Shaping a nanobody against the toxin ParE1

A helix-borne tryptophan stood out at this site on the bacterial toxin ParE1, beside a cluster of leucines and a lysine-rich strand. All structures and outcomes here came from computer prediction and may not match real binding.

Target: MHKSKYKLSKLAQAHLHKIKNYTVINFSQMQWNSYKDTLLTGFQMLAENPAVGRSCNDIYQNGFYFPIGKHTAYFTKEDGFILVVAVLGQSQLPQNHLR

Starting nanobody: QVQLVESGGGSVQAGGSLRLSCAASGNTLSSYALGWFRQAPGKEREGVAALYSSFGSTYYADSVKGRFTVSLDNAKNTVYLQMNSLKPEDTALYYCAAAEYEVGPGLYETSDIDYWGQGTQVTVSA

Numbering runs sequentially along each chain, without an antibody scheme. Initially, the binder's F55 in CDR2 sat among the target's L8, L16, W32, K36, L40 and F43, while CDR3 ran along the strand. Each candidate was made from the best design so far, the incumbent. Mutations always refer to the binder.

The first candidate combined E102T, V103E and G104I. E102 and G104 had made backbone hydrogen bonds with the target's L8 and Y6, and V103 had touched its K5 and K7. Relative to the incumbent, the trio was predicted to strongly disfavor complex formation. No reliable pose emerged. Strand pairing may have suffered, but no single mutation could be blamed.

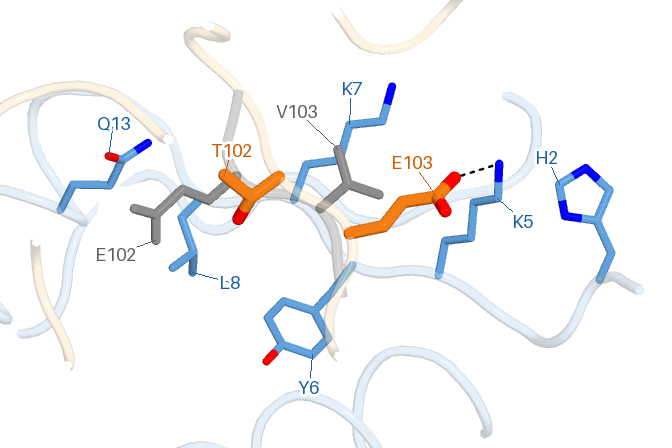
V103E and E102T near target K5, K7, L8 and Q13, with old side chains gray, new ones orange and target residues blue. Here and below, any dashes link polar atoms that lie close in one sampled model; the description keeps to bonds found in a majority of the models.

Next came Y59K and G104E. Y59 had grazed the target's L40, and G104 had paired with its Y6. Against the incumbent, this variant was expected to bind more weakly. Its placement was uncertain, leaving no contacts to explain why.

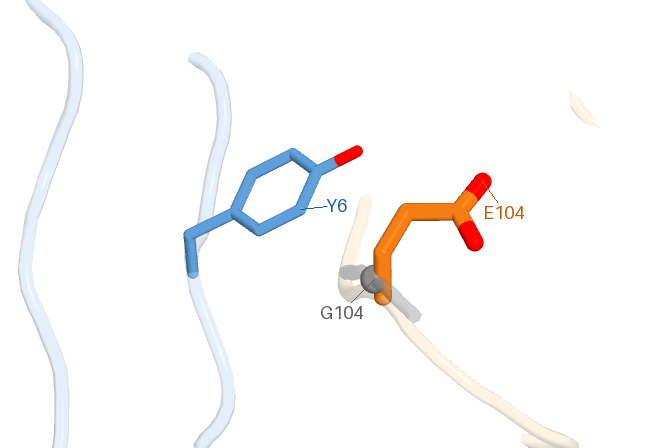
G104E beside target Y6.

Y108A trimmed a CDR3 tyrosine that had no steady contact with the target. In the model, it appeared to boost binding greatly, and it became the incumbent. A108 made no steady contact either, while S54 eased away from the target's Q13 and F55 from its L8. The contacts did not explain the gain, though a change in loop conformation might.

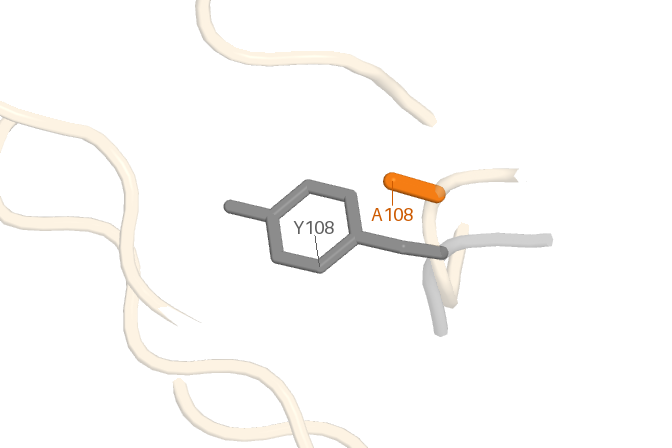
Y108A, with no target residue close enough to draw.

F55Q, Y101F and G104L followed. F55 had filled the target's hydrophobic patch, Y101 had touched its K7, L8, S9 and L83, and G104 had bonded to its Y6. Predicted affinity stood far below the incumbent's. The pose changed: F101 took over much of the patch, including W32, while Q55 moved to Y6 and L104 to K7. This suggested that the patch attracts an aromatic ring, even from another loop.

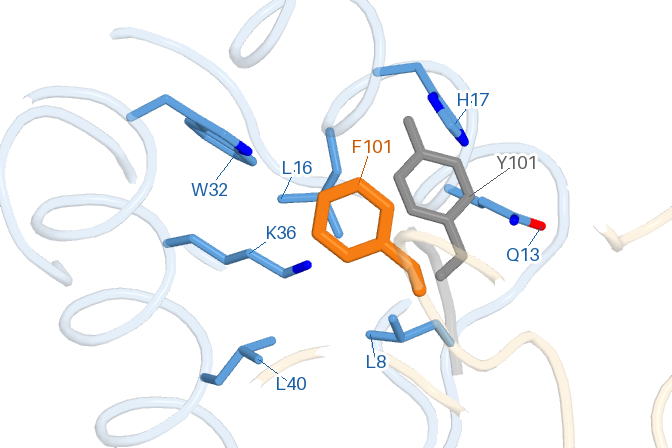
Y101F among target L8, L16, W32 and L40, with the old binder laid onto the new pose.

Y101E and G104Q replaced the same tyrosine by the target's K7 and the same glycine by its Y6. With both adopted, the target was predicted to be held more tightly, and they were carried forward. E101 still touched K7 and L83, and Q104 kept the backbone bond while also leaning on Y6. That added contact may have helped, as may an acid near the lysines.

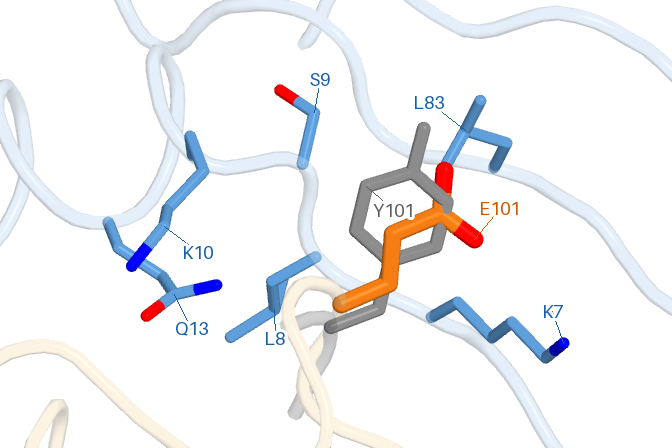
Y101E near target K7, L8, S9 and L83.

Then came S53Q, E100R and E102L. S53 had brushed the target's Q13, E100 had formed a salt bridge with its K10, and E102 had touched its L8 and Q13. The set was computed to disfavor complex formation heavily. The model could not settle on a pose. Arginine facing K10 could have been repulsive, though it was never tested alone.

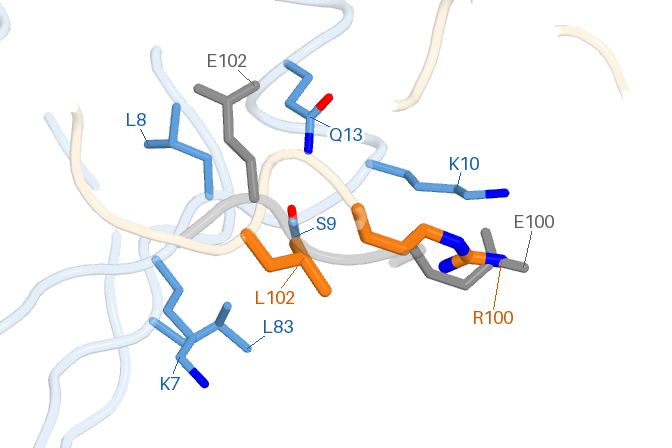
E102L and E100R near target L8, K10 and Q13.

The next candidate carried S53P, E100D and Q104Y. S53 had lain at the edge of the target's Q13, E100 had bridged to its K10, and Q104 had rested on its Y6. This variant was predicted to bind tighter and became the incumbent. P53 had no steady contact, and D100 stayed against K10 without the salt bridge. Y104 kept the backbone bond and spread across Y6, L8 and L40, plausibly burying more hydrophobic surface, although the three mutations shared the credit.

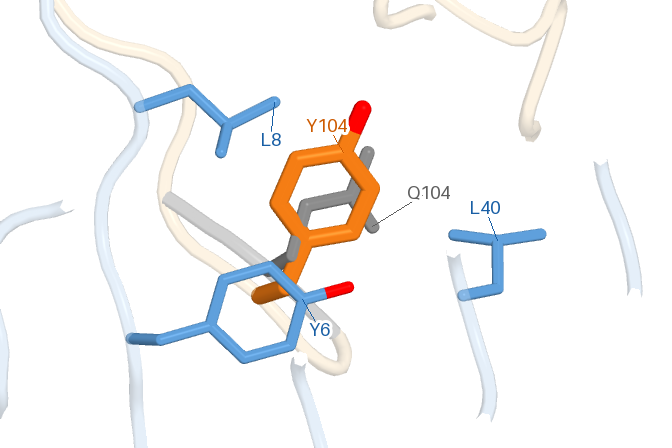
Q104Y with target Y6, L8 and L40.

S54G, D100E and Y104G were tried together. S54 had skimmed the hydrophobic patch, D100 had touched the target's K10, and Y104 had covered its Y6, L8 and L40. In the prediction, they appeared to compromise binding severely. G54 made only faint contact, E100 regained the salt bridge, and G104 kept just the backbone bond. The bridge probably could not make up for the missing ring.

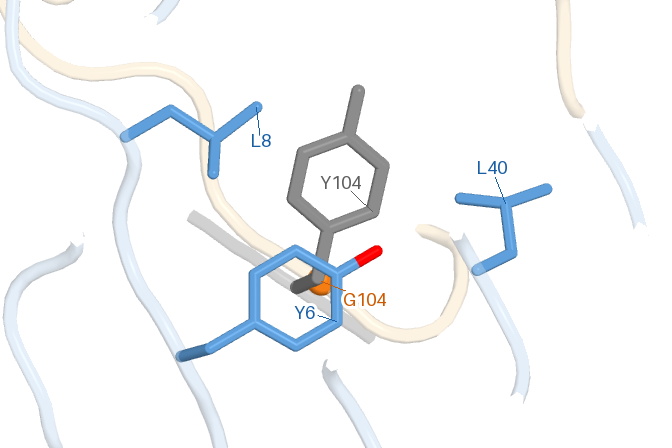
Y104G with target Y6, L8 and L40.

F55E, E102M and Y104I changed the residues facing the target's W32 patch, its Q13 and its Y6, respectively. Modelled affinity fell far below the incumbent's. No dependable pose was found. Burying a carboxylate among leucines would be costly, but the other mutations could also have contributed.

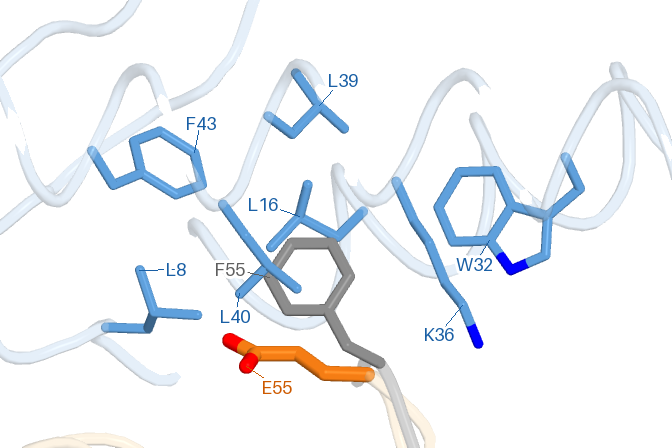
F55E near target L16, W32, L40 and F43, with the variant laid onto the earlier design's pose.

Y104R alone replaced the ring lying over the target's Y6, L8 and L40. With arginine there, the target was expected to be held more weakly. R104 kept the backbone bond, added a hydrogen bond to Y6 and still reached L40, but lost L8. Elsewhere, E101 gained a salt bridge to the target's K7 and E109 lost one to its K5. Tyrosine seemingly suited this largely nonpolar surface better than a flexible cation.

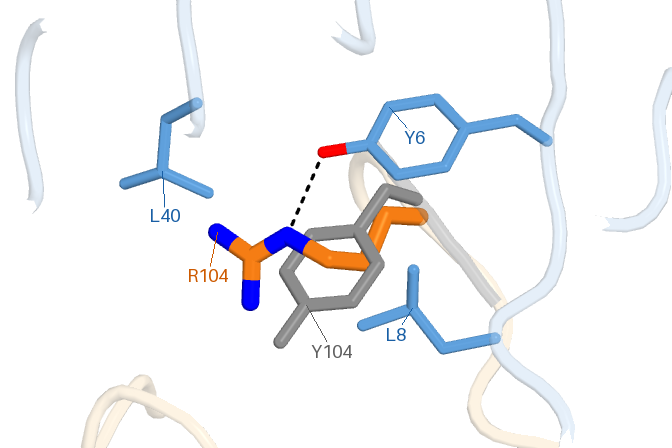
Y104R with target Y6, L8 and L40.

D100E, E102W and Y104G came next. D100 had touched the target's K10, E102 had paired with its L8 and touched its Q13, and Y104 had spanned Y6, L8 and L40. Relative to the incumbent, the model strongly disfavored this complex. E100 bridged to K10 and W102 reached L8 and L40, but G104 offered only its backbone, and F55 lost the target's L39 and F43. A ring at 102 apparently could not substitute for one at 104.

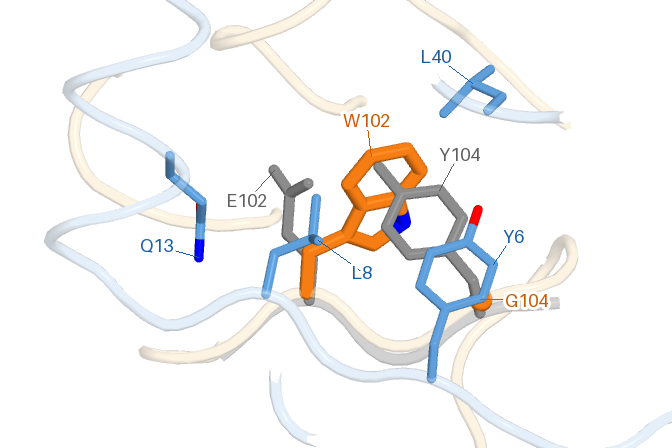
E102W and Y104G near target Y6, L8, Q13 and L40.

S31G removed the side chain from a CDR1 serine that had a backbone-mediated hydrogen bond with the target's K10. The variant was predicted to bind far more weakly than the incumbent. Its pose was unresolved. Glycine may have loosened the loop, but no contacts were available to confirm that.

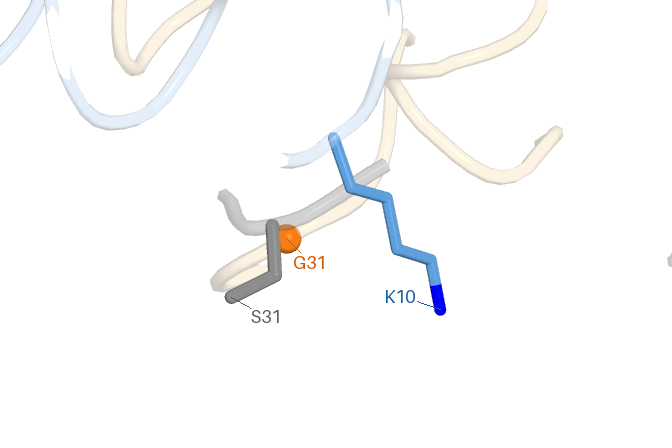
S31G beside target K10.

E102F replaced the glutamate that had paired with the target's L8 and rested against its Q13. By the calculation, it appeared to compromise binding badly. No trustworthy pose resulted. Since W102 had docked in a variant with G104, crowding beside Y104 was one possible cause, and losing an acid near the lysines was another.

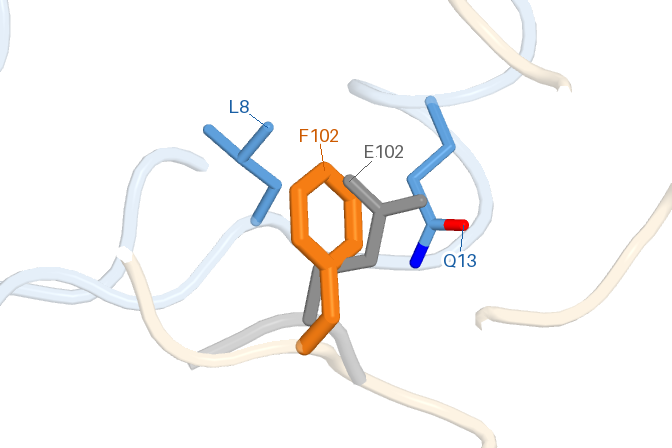
E102F near target L8 and Q13.

S31G returned with S54T and V103Y. S31 had bonded to the target's K10, S54 had skirted its L16, and V103 had touched its K7. Computed affinity stood below the incumbent's. G31 kept the K10 bond, so serine was not essential for it. T54 settled against L16, and Y103 touched K7 and hydrogen-bonded to the target's K5, while E109 lost its salt bridge to K5. The new contacts may not have offset that loss and the glycine.

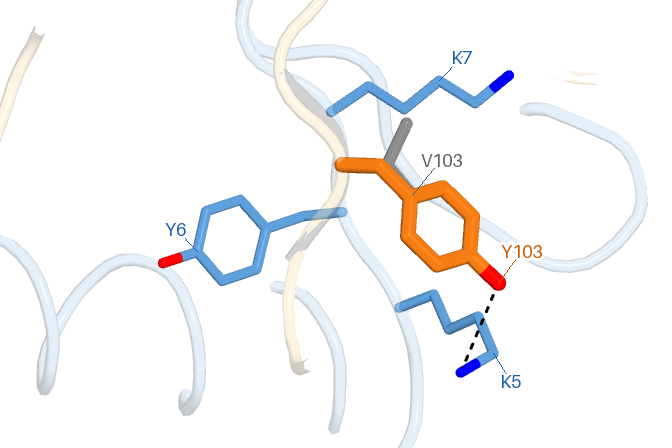
V103Y near target K5, Y6 and K7.

S31E, S54K and P105L altered the serine by the target's K10, the serine bordering its hydrophobic patch, and the proline against its K3. With these adopted, the predicted hold on the target was far weaker. The binder could not be placed with confidence, so the cause remained open.

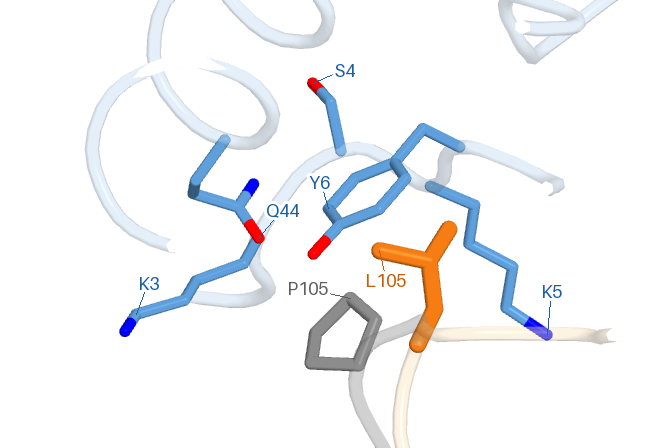
P105L near target K3, K5 and Y6, with the variant laid onto the earlier design's pose.

S54N and Y104F changed the serine that had brushed the target's L16 and W32, and the tyrosine over its Y6, L8 and L40. The pair was predicted to strongly disfavor complex formation. F104 kept the tyrosine's contacts, while N54 only grazed the target's Q13, H17 and K20, and F55 lost L39 and F43. Asparagine may have unseated F55, though the missing hydroxyl at 104 could not be excluded.

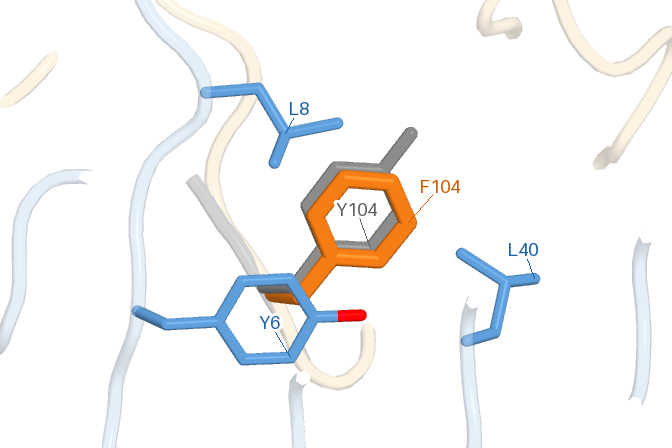
Y104F with target Y6, L8 and L40.

The best design overall carried S53P, E100D, Y101E, G104Y and Y108A. It had a confidently modelled interface and was predicted to bind far better than the start.

Final nanobody: QVQLVESGGGSVQAGGSLRLSCAASGNTLSSYALGWFRQAPGKEREGVAALYPSFGSTYYADSVKGRFTVSLDNAKNTVYLQMNSLKPEDTALYYCAAADEEVYPGLAETSDIDYWGQGTQVTVSA

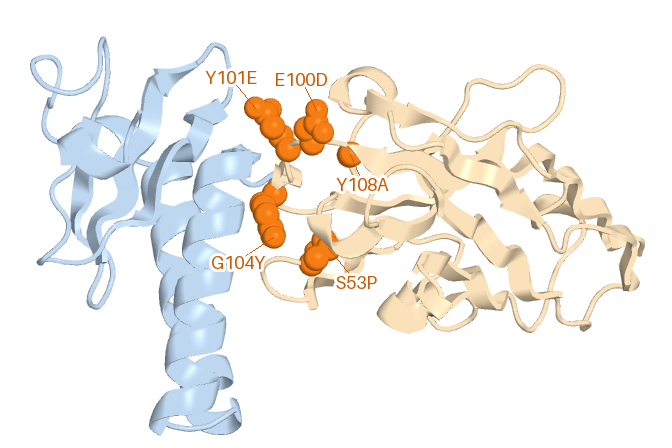
The final complex, with the target pale blue, the binder pale orange and side chains differing from the start as orange spheres.

For this target, the predictions favored phenylalanine at binder position 55, seated among the target's L16, W32, L39, L40 and F43, and tyrosine at 104, covering its Y6, L8 and L40. They favored backbone pairing from 102 and 104 to the target's L8 and Y6, with glutamate kept at 102. Acids suited the lysine-rich surroundings: binder D100 lay by K10, while E109 and D112 bridged to K5 and K7. Alanine was preferred over tyrosine at 108, and serine over glycine at 31. The clearest things to avoid were phenylalanine at 102 and arginine at 104. Polar replacements at 55, arginine at 100 and changes to S54 also fared poorly in the predictions, but only ever alongside other mutations.